# Minibinder mutations against archaeal ribosomal protein eL19

The target is the archaeal large ribosomal subunit protein eL19.

Target sequence: MDLTTQRRMAAEILKCGINRVHMNPNSIDDISDAVTRGDIRRLIHEGIIKAKPVKGISSGRKKARLKQKEGGKRKGHGSRKGSKYARFPKKRRWINTIRPIRRMLREYRDNGYISSETYRRYYRHASGGVFRSTSHMRSHMETEKAFLKLPEKEVK

Starting design: SKEELDKFFDEFVDFFDSLLDLMVIIYDDYMEKYYKKKAELEDDDDDDDDAEELDRENERFLKIMSRIFNFNQSIERSMMPIFDELFALLQ

Co-folded model of the target and the binder:
Amino acid sequence: MDLTTQRRMAAEILKCGINRVHMNPNSIDDISDAVTRGDIRRLIHEGIIKAKPVKGISSGRKKARLKQKEGGKRKGHGSRKGSKYARFPKKRRWINTIRPIRRMLREYRDNGYISSETYRRYYRHASGGVFRSTSHMRSHMETEKAFLKLPEKEVK
Amino acid sequence: SKEELDKFFDEFVDFFDSLLDLMVIIYDDYMEKYYKKKAELEDDDDDDDDAEELDRENERFLKIMSRIFNFNQSIERSMMPIFDELFALLQ
Repeated sequence: MDLTTQRRMAAEILKCGINRVHMNPNSIDDISDAVTRGDIRRLIHEGIIKAKPVKGISSGRKKARLKQKEGGKRKGHGSRKGSKYARFPKKRRWINTIRPIRRMLREYRDNGYISSETYRRYYRHASGGVFRSTSHMRSHMETEKAFLKLPEKEVK
Repeated sequence: SKEELDKFFDEFVDFFDSLLDLMVIIYDDYMEKYYKKKAELEDDDDDDDDAEELDRENERFLKIMSRIFNFNQSIERSMMPIFDELFALLQ
């Protein structure tokens, strides 16, 4: 009997782990007939599906964890935050770096400091991660003599 | 014409800049709500399994955001050589 779908729905509704979902084996036919969240909620109300107690966790362990958080010692438990699937924070930082660079490149072209060809070339370099900042890109452009005329430096 | 190609290039890069901005907005909004919900669950000492489920949802969200970002970057990276070829042909 495949009850995987019903177990997942019950876990979502009970807001517990799939392993904690208890399904009454005497009522498997009723459980297998459940296709909607409403059906699963009814079975939970009738006591056919319920959440098991959390195994091995006592109030003492929970209390010790709270005590460490009050002292700030458990705040660094970021191993769950650091999963490889959570690499978007690095991508967000890259976005923060690249958008000013691209904006400055557009301003340089629009004001006539660089040609459209130079603009497209540097856009490609920036997308490849060559530049750390607008200042780094400007220095690189000055070294390669990419400017048709030098932009005025910001004085304030 | 070359002028139309330049305009198309500009619209292409503007589109991707807007997508990056939107991704940051969606990410920041989601993470603010995630941390708020996480703090509420820690005030309720009775259910570590709910905190695990919230963390799984967060990981799924971040995976989706990373997939969207990687897809967008792949398109941008592929289009740059194509633009180079088109500009060369129109010159």

All structures and binding outcomes here are computational predictions, and none comes from an assay.

## Y27V, D46P and E52M

Against the starting design, Y27V, D46P and E52M gave a predicted loss in affinity. Binder Tyr27 had rested against target Phe88 and Arg92, but the smaller valine reached only Phe88. Met52 gave up the salt bridge to target Arg80, while loop position 46 stayed peripheral. Either lost contact could have contributed.

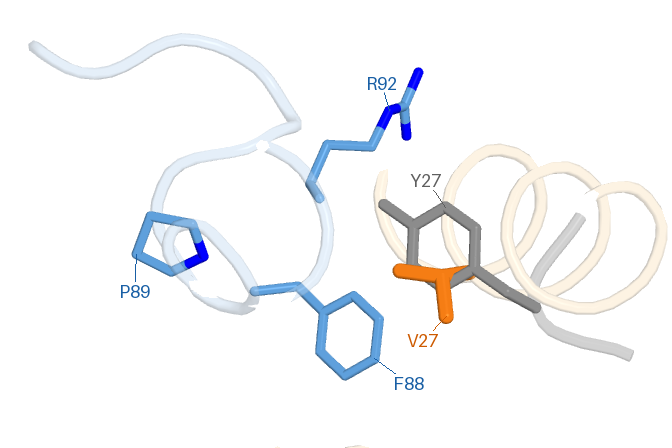
Y27V beside target Phe88, Pro89 and Arg92, with the old side chain gray, the new one orange and target residues blue. Each close-up shows one of several predicted models, with close polar atoms joined by dashes; only those that persist from model to model count as bonds in the text.

## M65D

M65D took predicted binding down. In the binder's second helix, Met65 had packed against target Phe88. Aspartate instead paired with target Lys91, and in the shifted pose binder Tyr27 also left Phe88. The new charge pair apparently could not replace hydrophobic cover on that ring.

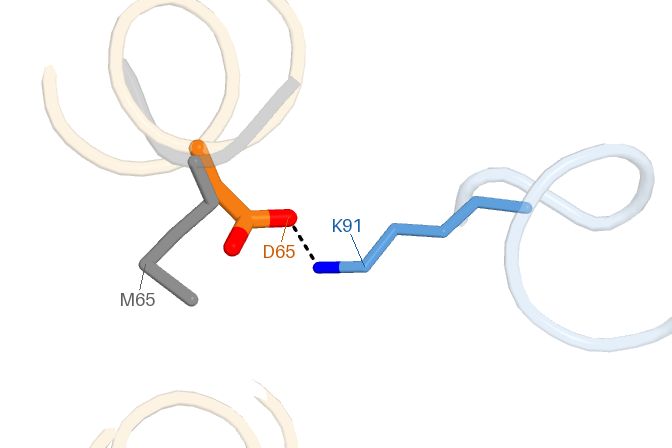
M65D near target Lys91, with the old binder laid onto the new pose.

## Y27V, D48V and E76Y

The design with Y27V, D48V and E76Y was a weaker predicted binder than the working design. It could not be placed reliably, so its contacts were unknown. The mutations removed the ring lying on target Phe88 and Arg92, and the acids paired with target Arg65 and Arg102.

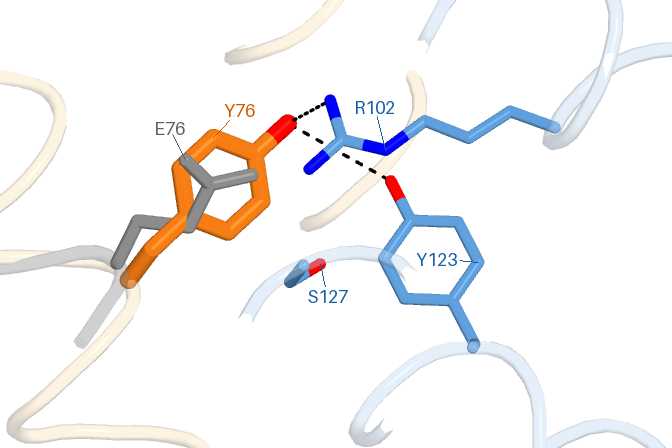
E76Y with target Arg102, Tyr123 and Ser127.

## Y30F, K63A and S66D

With Y30F, K63A and S66D, predicted binding was about the same. Asp66 added a salt bridge to target Lys91 and packing against target Arg87, which Ala63 only grazed. Position 30 made no lasting contact either way. The added charge pair brought no net benefit, and the starting design was retained.

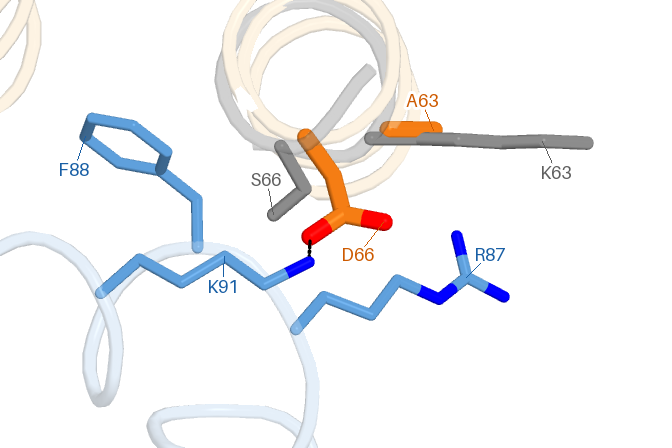
S66D and K63A near target Arg87, Phe88 and Lys91, with the old binder overlaid on the new pose.

## D84E

The D84E design was predicted to bind better and became the working design. Near the end of the binder's second helix, Asp84 had formed a salt bridge with target Arg124. The longer glutamate only brushed it, and binder Pro81 lost its contact there too. These contacts did not explain the gain.

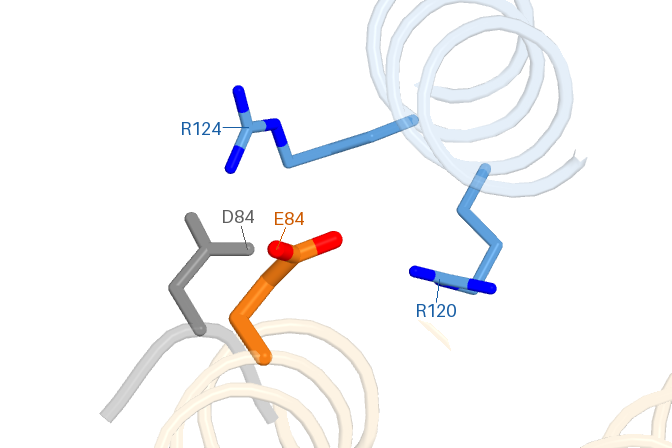
D84E with target Arg120 and Arg124.

## V24A

With V24A, the modelled interaction was about as strong as in the working design. Alanine in the first helix kept contact with target Arg92 but lost Ile95, while binder Leu20 gained target Arg99. The full bulk of valine seemed dispensable, though the mutation was not kept.

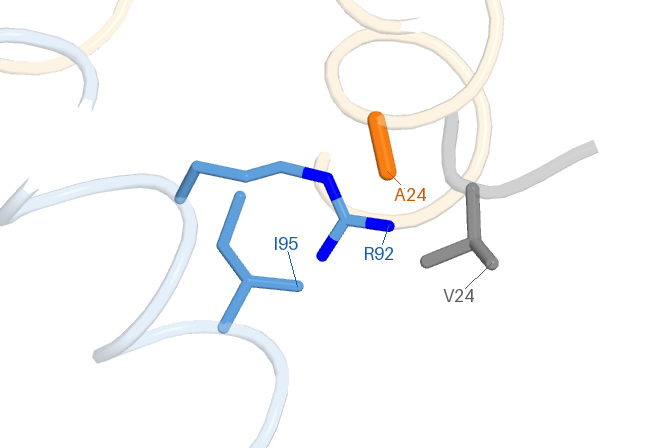
V24A beside target Arg92 and Ile95.

## V13F, M23L and S66W

V13F, M23L and S66W brought a large predicted loss in affinity. Trp66 spread over target Tyr85, Arg87 and Lys91, and Phe13 stayed on target Tyr123. However, Leu23 largely withdrew from target Phe88, and binder Phe9 and Glu76 each lost a contact with Tyr123. The bulkier rings may have displaced the helices from a better fit.

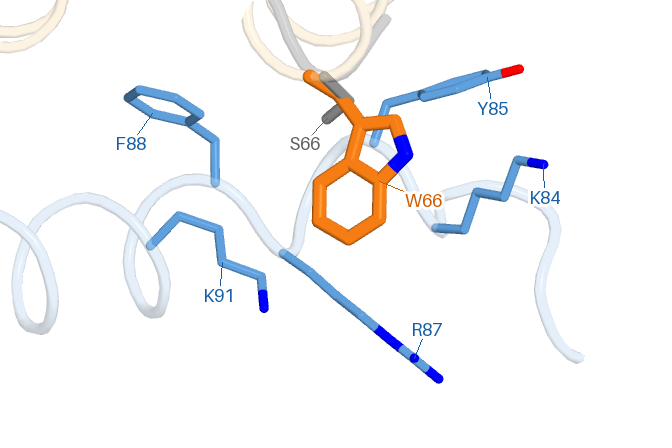
S66W among target Lys84, Tyr85, Arg87, Phe88 and Lys91, with the old binder laid onto the new pose.

## D21T, D45G and M80L

D21T, D45G and M80L moved predicted binding up, and all three were carried forward. Leu80 packed against target Tyr123 and Arg124, where methionine in the working design had reached only Tyr123. Thr21 replaced a salt bridge to target Arg99 with a hydrogen bond, and loop position 45 remained clear of the target. Better packing at 80 was a plausible cause, but was not tested alone.

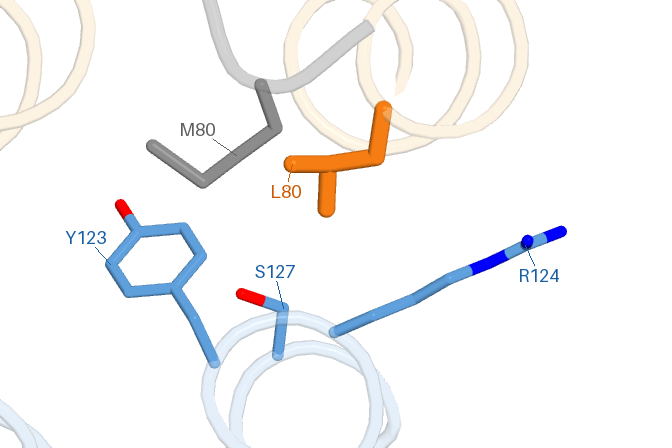
M80L with target Tyr123, Arg124 and Ser127.

## Y27F, E76Q and F87M

Set against the working design, Y27F, E76Q and F87M made a far weaker predicted binder. No dependable pose emerged. Though conservative in appearance, the mutations removed the hydroxyl at 27, the charge paired with target Arg102 and the ring lying against target Arg120. Their effects could not be separated.

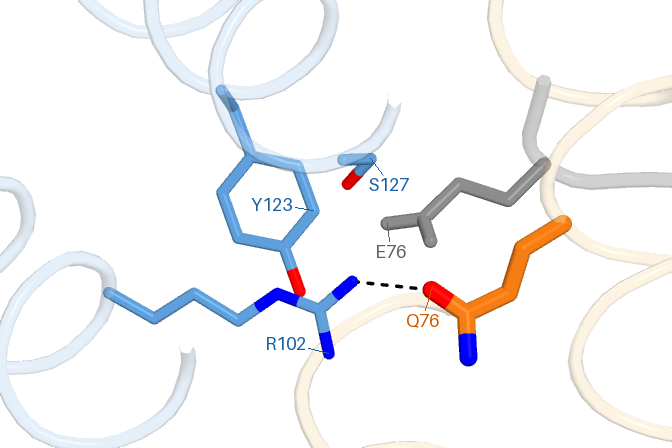
E76Q with target Arg102, Tyr123 and Ser127.

## D28E, E42D and F87R

With D28E, E42D and F87R, predicted binding was much weaker. Glu28 preserved the salt bridge to target Arg92, and position 42 stayed off the interface. Replacing binder Phe87 with arginine put a positive charge next to target Arg120. Repulsion was the likeliest cause, even though binder Glu84 now paired with Arg120.

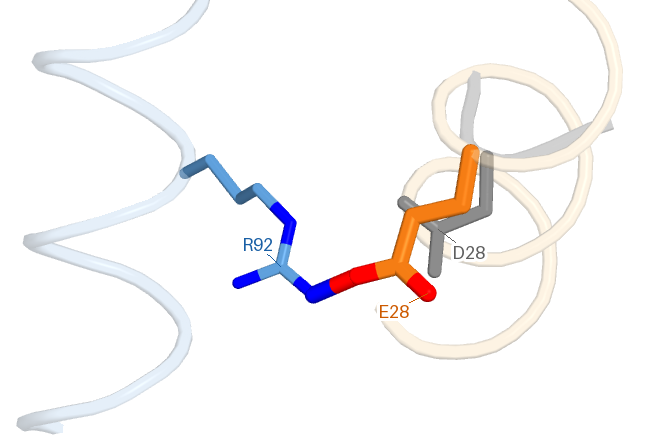
D28E beside target Arg92, with the old binder overlaid on the new pose.

## E57M, E76L and R77Y

The design carrying E57M, E76L and R77Y was predicted to bind far worse. Leu76 packed against target Tyr123 but could make neither the hydrogen bond to it nor the salt bridge to target Arg102. Tyr77 kept a hydrogen bond to the backbone of target Ser127, and Met57 made no lasting contact. Suspicion again fell on removing the acid at 76.

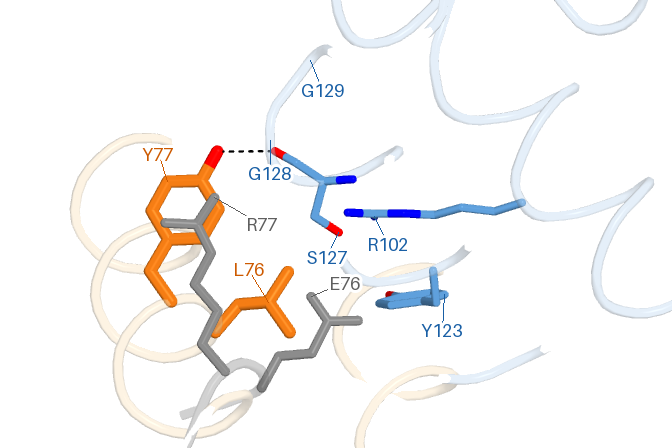
E76L and R77Y with target Arg102, Tyr123, Ser127, Gly128 and Gly129.

## D43E

With D43E, the modelled interaction was about as strong as before, and the working design stood. Binder Asp43 had only skimmed target Lys62, and glutamate found no stable partner, as might be expected so far toward the edge of the interface.

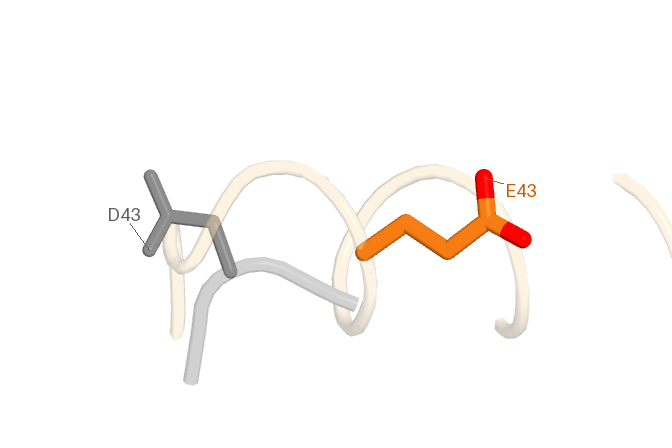
D43E with the old binder laid onto the new pose and no target residue close enough to draw.

## D44E, D55P and F69Y

D44E, D55P and F69Y produced a predicted loss in affinity. Tyr69 kept phenylalanine's contacts with target Phe88, Lys91, Trp94 and Ile95, while positions 44 and 55 had little or no contact. The contacts offered no clear explanation. Proline may have disturbed the second helix, or the added hydroxyl may have fitted poorly.

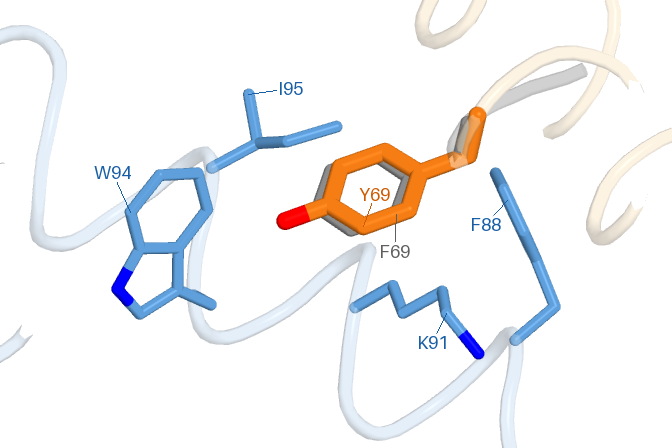
F69Y among target Phe88, Lys91, Trp94 and Ile95, with the old binder overlaid on the new pose.

## D14Y, Y27K and E76N

D14Y, Y27K and E76N sent predicted binding sharply down. Tyr14 lost the salt bridge to target Arg106. Asn76 lost the one to target Arg102, although it hydrogen-bonded to target Tyr123 and Ser127. Lys27 still touched target Phe88 but brought a like charge near Arg92. All three probably worsened the electrostatic match to this basic surface.

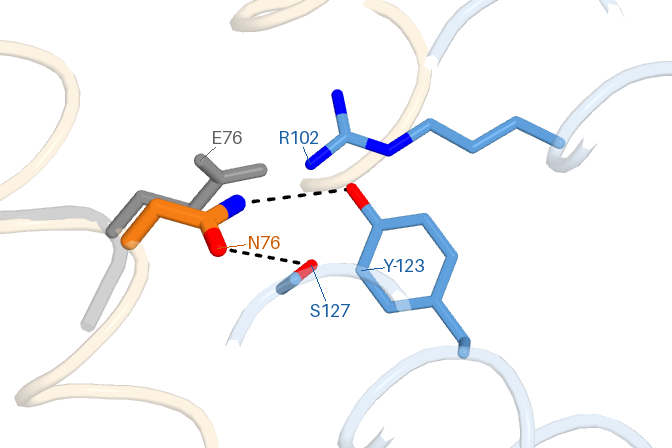
E76N near target Arg102, Tyr123 and Ser127, with the old binder laid onto the new pose.

## V24M, G45A and L80Y

The design with V24M, G45A and L80Y was a weaker predicted binder than the working design. Met24 kept valine's partners, and Ala45 stayed away from the target. Tyr80 retained packing on target Tyr123 and Arg124 and added a hydrogen bond to Ser127, but binder Glu76 lost its bond to Tyr123. The larger side chains may have crowded the interface.

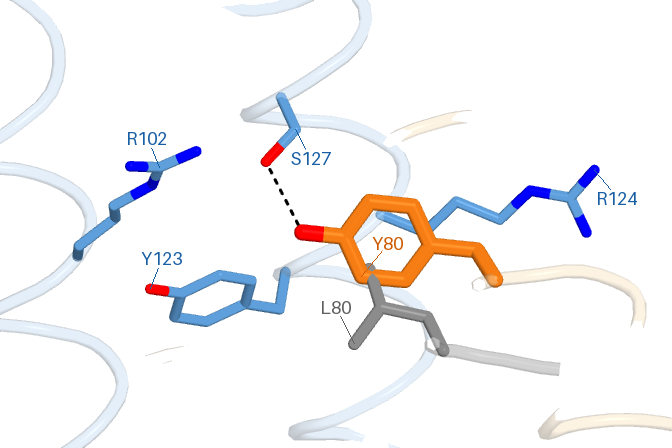
L80Y with target Arg102, Tyr123, Arg124 and Ser127.

## F16M, N72Y and P81D

With F16M, N72Y and P81D, predicted binding was tighter, and this became the working design. Where binder Asn72 had made no lasting contact, tyrosine packed against target Trp94 and hydrogen-bonded to Arg102. Asp81 turned a packing contact with target Arg124 into a salt bridge, and Met16 just grazed target Tyr123. Binder Glu76 moved its hydrogen bond from Tyr123 to target Ser127, and Phe69 left target Ile95. Tyr72 and Asp81 both looked helpful, but neither was isolated.

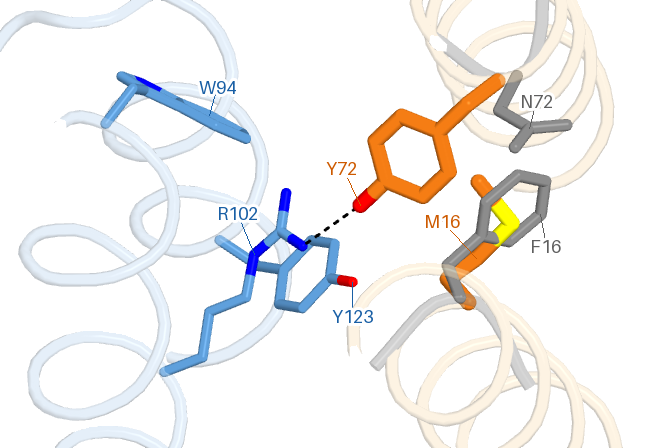
N72Y and F16M near target Trp94, Arg102 and Tyr123, with the old binder overlaid on the new pose.

## D43E, F69H and N70D

The design with D43E, F69H and N70D was predicted to bind about as well and was not adopted. His69 kept the contacts with target Phe88, Lys91 and Trp94, while Glu43 stayed clear. Asp70 gained a salt bridge to Lys91, but binder Met23 came off Phe88, so gains and losses may have cancelled.

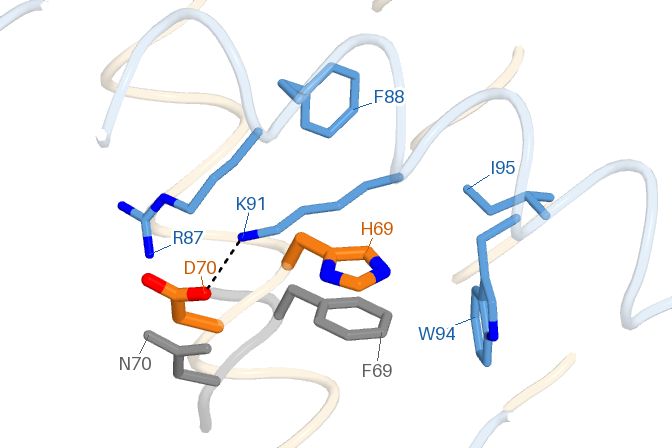
F69H and N70D with target Arg87, Phe88, Lys91, Trp94 and Ile95.

## The final design

The best design combined F16M, D21T, D45G, N72Y, M80L, P81D and D84E. It was predicted to bind far better than the start, with a confidently modelled interface in which binder Glu84 formed a salt bridge with target Arg124.

Final sequence: SKEELDKFFDEFVDFMDSLLTLMVIIYDDYMEKYYKKKAELEDDGDDDDDAEELDRENERFLKIMSRIFNFYQSIERSMLDIFEELFALLQ

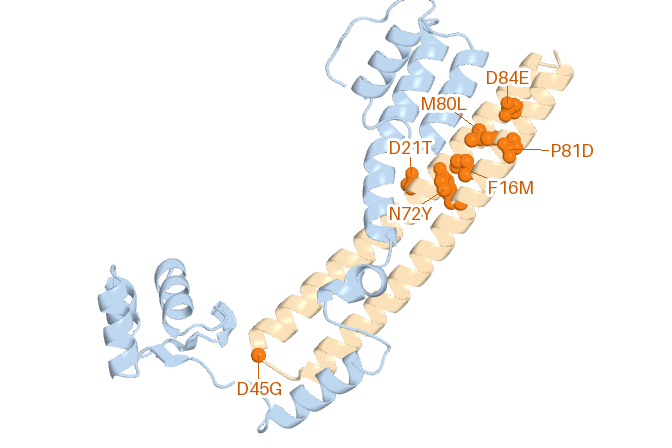
The whole final complex, with the target pale blue, the binder pale orange and side chains that differ from the start as orange spheres.

## What the predictions favor

The predictions favored two helices that matched the target's arginines with acids and covered its hydrophobic patches. Binder Asp6, Asp10, Asp14, Asp17 and Asp28 paired with target Arg120, Arg109, Arg106, Arg99 and Arg92, respectively. On the second helix, Glu76 met target Arg102, and Asp81 and Glu84 met target Arg124.

Target Phe88 was covered by binder Met23, Tyr27, Met65 and Phe69, and target Ile95 by Leu20 and Val24. Binder rings at 69 and 72 lay against target Trp94, while Phe9, Val13 and Leu80 covered target Tyr123.

The predictions favored keeping binder Tyr27, Glu76 and Phe87: every design replacing one fared worse, though always alongside other mutations. They argued against an acid at 65 and, less directly, against positive charges at 27 or 87, proline at 55 and large rings at 13, 66 or 80. Designs adding a salt bridge to target Lys91 never improved predicted binding.